# Minibinder interface review: Fc receptor-like protein 1

The target is an Ig-like C2-type domain of human Fc receptor-like protein 1.

Target sequence: AELFLIASPSHPTEGSPVTLTCKMPFLQSSDAQFQFCFFRDTRALGPGWSSSPKLQIAAMWKEDTGSYWCEAQTMASKVLRSRRSQIN

Starting binder: GPRRELRRLARELRRIVRDPEQFPRLQDVANRIFNVAEELAGSPRRSMRADRAFYLVAKAHNIAERNPGEPRAIRRVRRRVRRAIRILEELIRD

Structure prediction before any mutation:
């Protein structure tokens, strides 16, 4: 399975909110339980590991430029990792 | 609304598929298809169709990025993009 990091909106404007989504296509919630973690460069963002596939960033600034990615982990400890996406 | 965005996305994919140098643009298109799928969450059937189109375009981008210039990769990308275009066109008519 492939894991994708998605920014909504795709091209955030300075000072505006962005939602990050850690998306696994065709995932049916009843088939698997996942924990998600979002990263910029090497640093975990927000609450760290969470059952939410989304992370809300209240405002994106120039200082938030970086290489974004996410991980998803199952109860069986299998870890999936998205490719890195440059934002800003 | 979502119908207008779907039309723009389908047109953009038609342009991209013709020119492999435009394949890096597939990432932006995939992100925008994802946003449309979220807007369609009130219609699970349509949202699932849009999610499939998202996957095809996102996978195509990964293939292109990992295999730059390779003729077989170009064919694999084009096949997926064309399937995504068909899904978008069906959603537009729906």
């Amino acid at each position: 399975a492939e894991l994708f990091l998605i920014a909504s909106p795709s091209h955030p404007t300075e000072g505006s909110p962005v939602t990050l989504t850690c998306k696994m296509p065709f995932l049916q919630s009843s088939d698997a339980q996942f924990q998600f973690c979002f990263f910029r460069d090497t640093r975990a963002l927000g609450p760290g590991w969470s059952s939410s596939p989304k992370l809300q960033i209240a405002a994106m600034w120039k200082e938030d430029t970086g290489s974004y990615w996410c991980e998803a982990q199952t109860m069986a400890s299998k870890v999936l990792r998205s490719r890195r996406s440059q934002i800003n | 609304g979502p119908r207008r965005e779907l039309r723009r996305l389908a047109r953009e994919l038609r342009r991209i598929v013709r020119d492999p140098e435009q394949f890096p643009r597939l990432q932006d298109v995939a992100n925008r298809i994802f946003n449309v799928a979220e807007e369609l969450a009130g219609s699970p059937r349509r949202s699932m169709r849009a999610d499939r189109a998202f996957y095809l375009v996102a996978k195509a981008h990964n293939i292109a990025e990992r295999n730059p210039g390779e003729p077989r990769a170009i064919r694999r990308v084009r096949r997926r993009v064309r399937r995504a275009i068909r899904i978008l066109e069906e959603l537009i008519r729906d």

All structures and binding effects described here are computed, not measured.

## Contacts with the target's Ser85, Phe26 and lysines

The first variant changes the binder's Gln27 to Tyr and Arg52 to Val. Gln27, in helix 2, hydrogen bonds to the target's Ser85, and Arg52, in helix 3, rests against the target's Phe26. Predicted affinity is about the same, so the starting design remains the baseline. Tyr27 keeps the hydrogen bond and adds packing against Ser85, while Val52 still reaches Phe26. Both replacements appear to do much the same job as the originals.

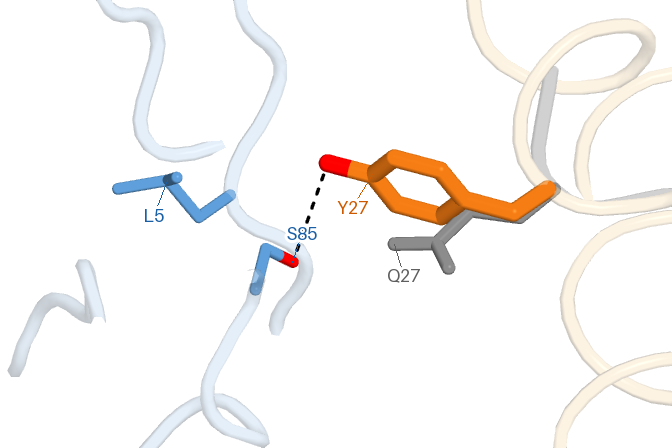
Gln27 to Tyr near the target's Leu5 and Ser85, with the old side chain in gray, the new one in orange and target residues in blue. Each close-up shows one of several predicted models, with close polar atoms joined by dashes; the text goes by what most predictions agree on, which may be fewer bonds.

Next come the binder's Glu38 to Ile and Asp51 to Thr. These acids form salt bridges with the target's Lys54 and Lys23, respectively. The predicted effect is strongly negative, and neither substitution is kept. The variant cannot be placed on the target with confidence. Leaving both lysines without their acidic partners is a likely cause, though the share of each loss is unknown.

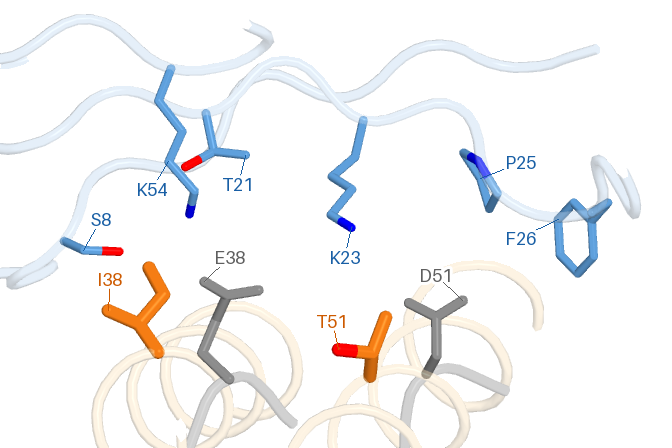
Asp51 to Thr and Glu38 to Ile, with the target's Lys23, Phe26 and Lys54 among the residues shown.

## Helix 3 against the target's Arg83 and Phe4

The binder's Arg66 sits close to the target's Arg83, positive charge beside positive charge. Changing Arg66 to Asp is expected to help, and this variant becomes the baseline. Asp66 forms a salt bridge with Arg83. Turning a repulsion into an attraction probably explains the gain, which comes even though the binder's Arg52 loses contact with Phe26 in this model.

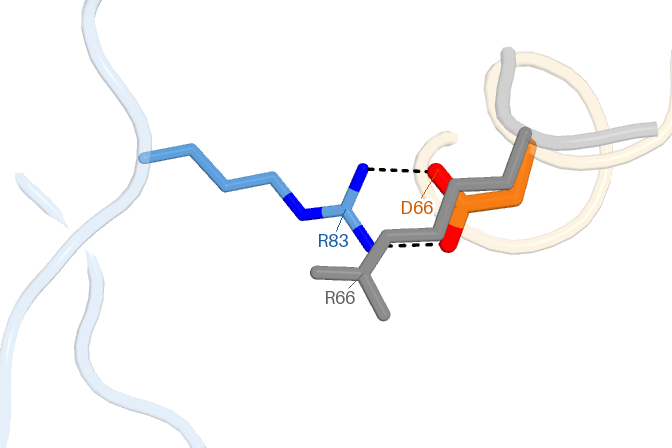
Arg66 to Asp beside the target's Arg83.

The following variant changes the binder's Phe54 to Arg. In the starting model, this ring lies on the target's strands, against Phe4, Ile6 and Lys23. Predicted affinity is far lower, and Phe54 stays. No reliable binding arrangement emerges. Arginine would bring a charge onto a largely nonpolar patch, next to an already positive lysine, and probably cannot replace the ring's packing.

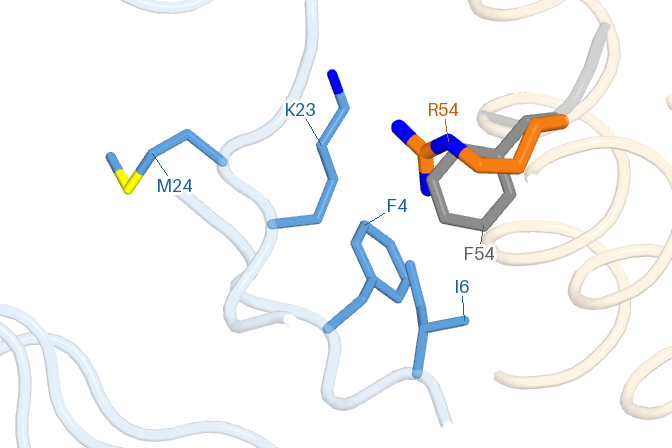
Phe54 to Arg, laid onto the earlier design's pose, with the target's Phe4, Ile6, Lys23 and Met24.

Two binder amides then become acids: Asn35 to Asp and Asn62 to Glu. Asn35 hydrogen bonds to the target's Ser8, while Asn62 hydrogen bonds to the target's Glu2 and Arg83 and also leans on the latter. The pair outperforms the baseline in silico, and both substitutions are carried forward.

Asp35 keeps the bond to Ser8. Glu62 forms a salt bridge with Arg83 and reaches the target's Ala1, bonding to its backbone. Elsewhere, the binder's Asp51 gains a hydrogen bond to the Phe26 backbone, and its Tyr55 packs against Glu2. The extra charge pairing could contribute, but this variant cannot separate the two substitutions.

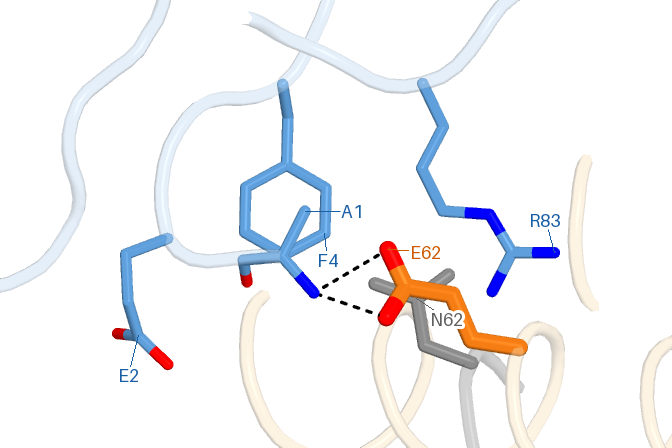
Asn62 to Glu with the target's Ala1, Glu2, Phe4 and Arg83.

Another pair changes the binder's Phe54 to Leu and Asp66 to Phe. In the baseline, Phe54 covers the target's Phe4 and Ile6, and Asp66 pairs with Arg83. This combination is expected to hurt considerably and is dropped. Leu54 packs against Lys23 instead of the hydrophobic pair, and Phe66 only grazes Arg83. The binder's Glu62 now lies near the like-charged Glu2, and hydrogen bonds to the target's Ser85, Glu2 and Ala1 disappear. Poorer hydrophobic coverage, the lost salt bridge or both could be responsible.

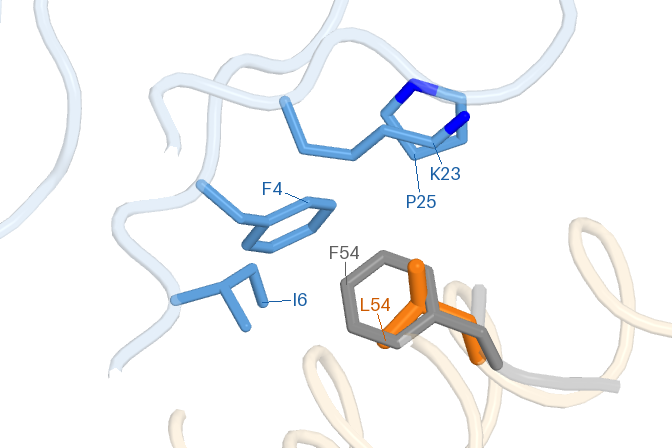
Phe54 to Leu with the target's Phe4, Ile6, Lys23 and Pro25.

## Around the target's Lys23

In helix 2, the binder's Phe34 packs against the target's Ile6, Thr21 and Lys23. With Phe34 changed to Pro, predicted affinity is higher, and the variant becomes the baseline. Pro34 itself makes only marginal contact with Ile6 and Lys23. In helix 3, however, Met48 now meets the target's Phe26, and Asp51 settles against Pro25 and Phe26. The binder's Asp28, Tyr55 and Glu62 each give up some contact.

Proline usually disturbs a helix, and its own contacts do not explain the gain. Removing the bulky ring, or altering the helix locally, may let the binder sit better against the Phe26 loop.

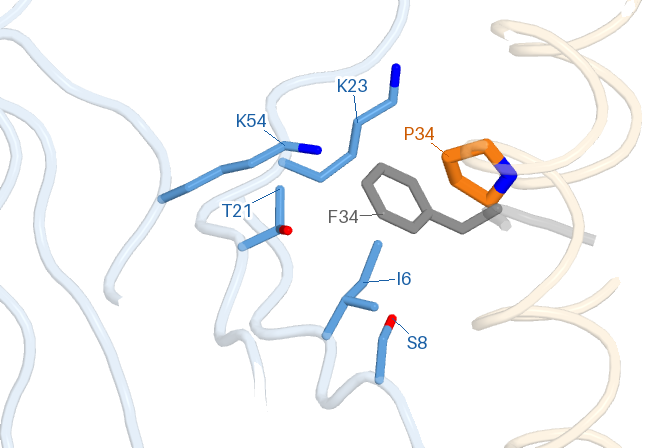
Phe34 to Pro with the target's Ile6, Ser8, Thr21, Lys23 and Lys54.

The next substitution is Asp51 to Glu. This binder aspartate pairs with the target's Lys23, packs against Pro25 and Phe26, and accepts a hydrogen bond from the Phe26 backbone. The variant underperforms in silico, so Asp51 is retained. Glu51 makes all the same contacts, leaving no obvious explanation. Its extra methylene may make it harder to satisfy the lysine and the backbone together without strain.

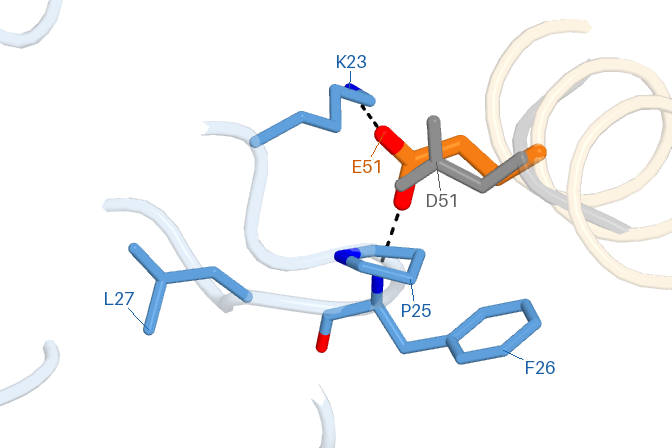
Asp51 to Glu with the target's Lys23, Pro25, Phe26 and Leu27.

## The polar rim

Changing the binder's Glu62 to Asn restores the starting residue. In the baseline, Glu62 packs and forms a salt bridge with the target's Arg83, but also lies near the target's Glu2. The predicted effect is neutral, and Glu62 stays. Asn62 hydrogen bonds to Arg83 and still packs against it. Losing an attraction and a repulsion together may roughly cancel. This hints that Asp35 contributed to the earlier paired gain, although Pro34 has since changed the context.

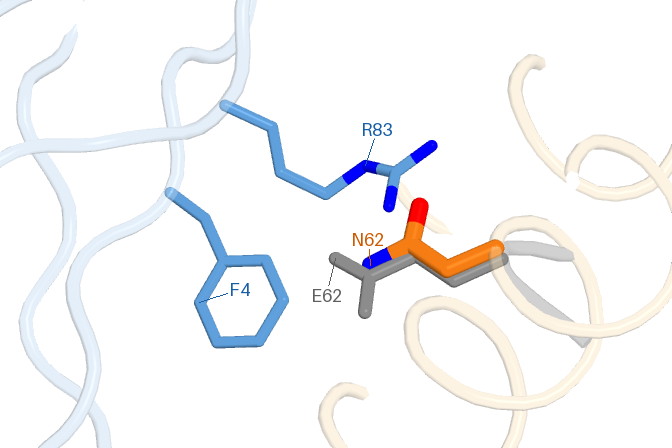
Glu62 to Asn with the target's Phe4 and Arg83.

The binder's Gln27 by now only brushes the target's Ser10 and Ser85. Shortening Gln27 to Asn leaves predicted affinity essentially unchanged, and the baseline stands. Asn27 stays marginally in touch with Ser10. The binder's Asn31 loses a hydrogen bond to that serine, and its Lys59 stops packing against Glu2, at no evident cost. Position 27 seems to contribute little.

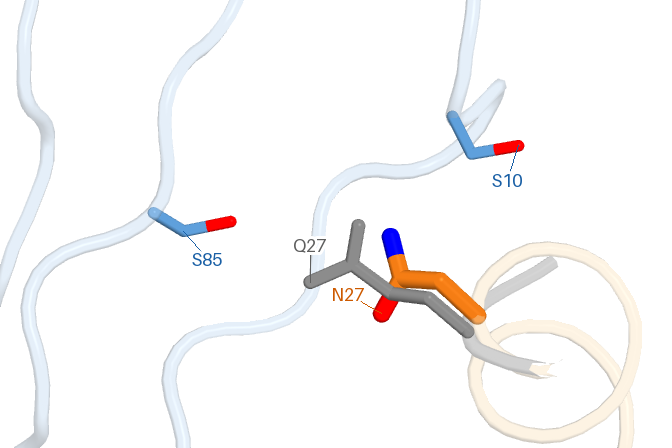
Gln27 to Asn with the target's Ser10 and Ser85.

Next door, Asp28 to Lys reverses the charge of a binder residue that hydrogen bonds to the target's His11. This is expected neither to help nor to hurt, and Asp28 is kept. Lys28 gives up the bond and lies against Ser10. The bond to this loop may be worth little, or the new packing may compensate.

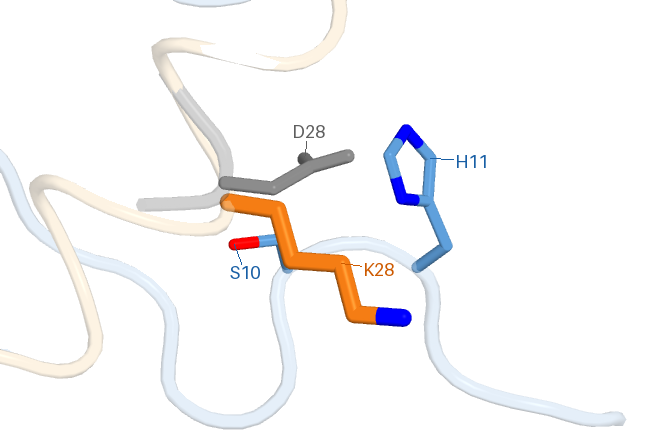
Asp28 to Lys with the target's Ser10 and His11.

## The target's strand face

The binder's Ala58 packs directly against the target's Phe4. Changing Ala58 to Leu has a large negative predicted effect, and the alanine stays. Leu58 still contacts Phe4, but farther along helix 3, Lys59 loses its packing against the target's Glu2 and Glu65 loses its salt bridge with Arg83. The larger side chain probably props the helix away from the surface. A hydrophobic contact does not necessarily have room for a bigger residue.

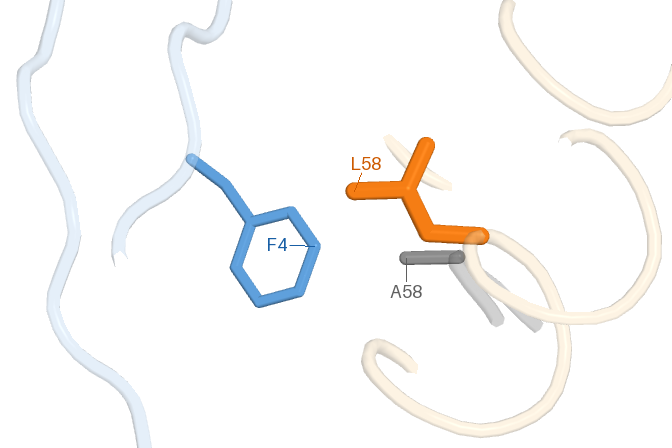
Ala58 to Leu against the target's Phe4.

The next variant combines Pro34 to Met with Glu38 to Tyr. The binder's proline only skims the target's Ile6 and Lys23, while the glutamate pairs with Lys54. It underperforms by a wide margin in silico and is set aside. Met34 packs against Ile6, Thr21 and Lys23, much as Phe34 did. Tyr38 makes only glancing contact with Thr21, Lys23 and Lys54, and the binder's Asn31 loses its bond to Ser10. The missing salt bridge, renewed bulk at position 34 or both may account for the decline.

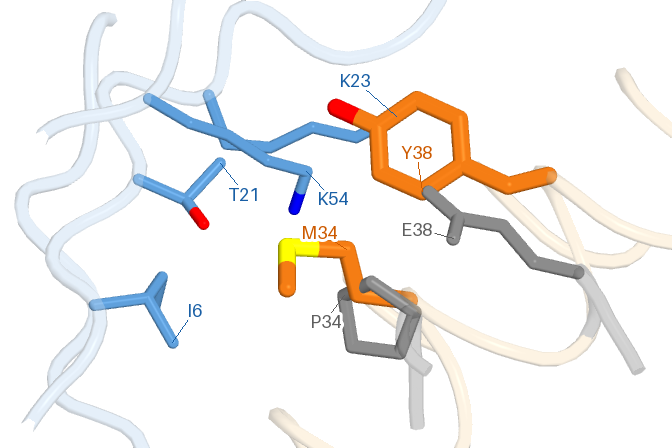
Pro34 to Met and Glu38 to Tyr with the target's Ile6, Thr21, Lys23 and Lys54.

## Helix 3 against the target's loops

Glu62 to Gln removes the charge from the binder side chain that pairs with the target's Arg83 and sits near Glu2. Predicted affinity holds about level, and the baseline is unchanged. Gln62 keeps the packing against Arg83, with neither the salt bridge nor the repulsion. As with asparagine, the result suggests that charge here brings little net benefit.

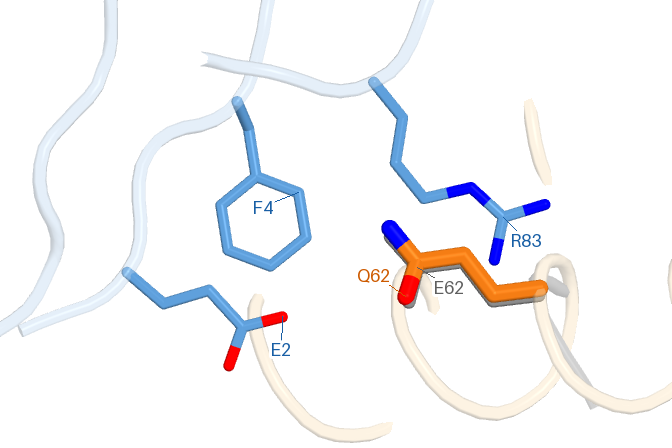
Glu62 to Gln with the target's Glu2, Phe4 and Arg83.

The binder's Arg52 to Ala and Glu65 to Leu are made together. Arg52 lies against the target's Phe26 in this baseline, and Glu65 forms a salt bridge with Arg83. The variant performs on a par in silico and is not adopted. Ala52 still touches Phe26, as valine did, whereas Leu65 scarcely reaches Arg83. The binder's Glu62 and Asp66 remain available to that arginine, which may make Glu65 dispensable.

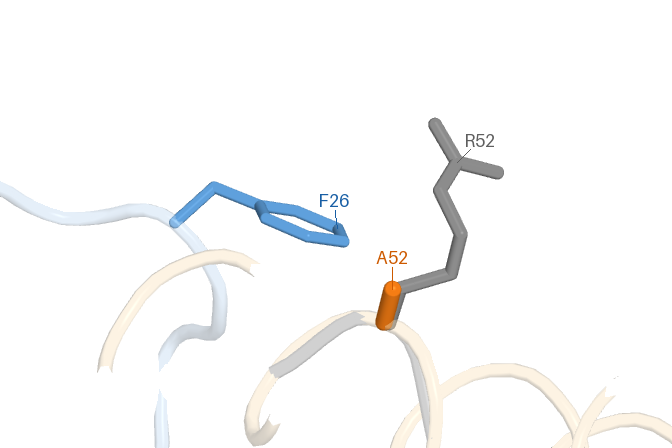
Arg52 to Ala beside the target's Phe26.

Asp51 to Tyr puts an aromatic ring in place of the binder acid that links the target's Lys23 to the Pro25 and Phe26 loop. The predicted effect is sharply negative, and Asp51 stays. The variant yields no trustworthy complex. Tyrosine lacks the charge to pair with Lys23 and is probably too large for a site where even glutamate fares worse.

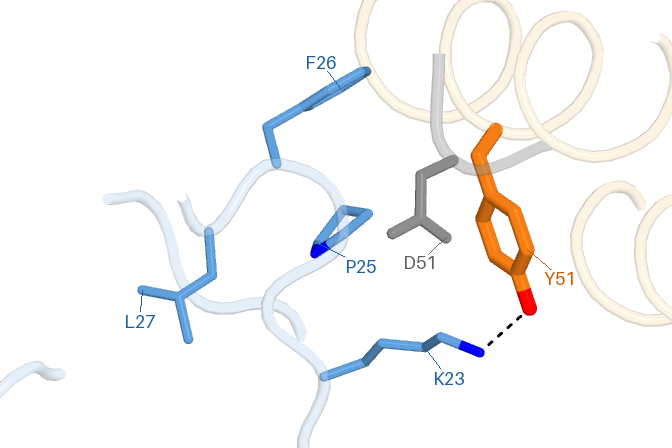
Asp51 to Tyr with the target's Lys23, Pro25, Phe26 and Leu27.

## What the target wants from a binder

The best design carries Phe34 to Pro, Asn35 to Asp, Asn62 to Glu and Arg66 to Asp. It far outperforms the starting binder in silico, and its interface is modelled with confidence.

Final binder: GPRRELRRLARELRRIVRDPEQFPRLQDVANRIPDVAEELAGSPRRSMRADRAFYLVAKAHEIAEDNPGEPRAIRRVRRRVRRAIRILEELIRD

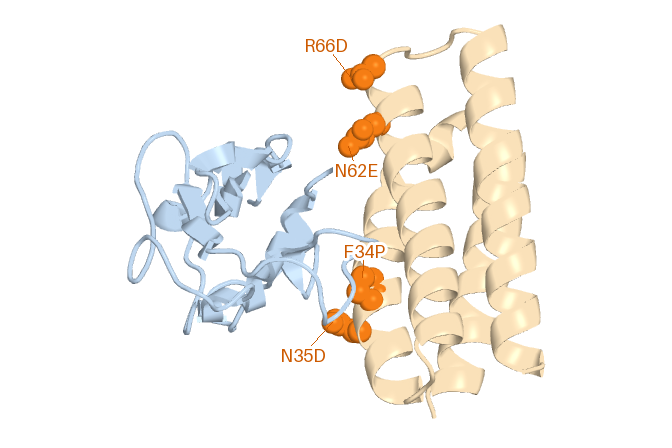
The final complex, with the target in pale blue, the binder in pale orange and the side chains that differ from the start as orange spheres.

The predictions favor a close-fitting hydrophobic center. The binder's Phe54 covers the target's Phe4, Ile6, Lys23 and Pro25, and the small Ala58 seems to let helix 3 lie close to Phe4. The binder's Tyr55, Met48, Lys59 and Asn31 add surrounding contacts, though none is tested by substitution.

Around that center, the predictions favor acids facing the target's positive charges. Binder position 51 does best with the short aspartate, which serves both Lys23 and the Phe26 backbone. Asp66 suits Arg83 better than arginine does. Glu38, facing Lys54, and Asp35, facing Ser8, are worth keeping, although both are changed only in paired variants. Proline is preferred to phenylalanine at position 34, for reasons that remain uncertain.

Binder positions 27, 28, 52, 62 and 65 tolerate the replacements tried. The predictions argue against arginine at 54 or 66, added bulk at 58, a larger side chain at 51, and stripping the acids that face the target's lysines.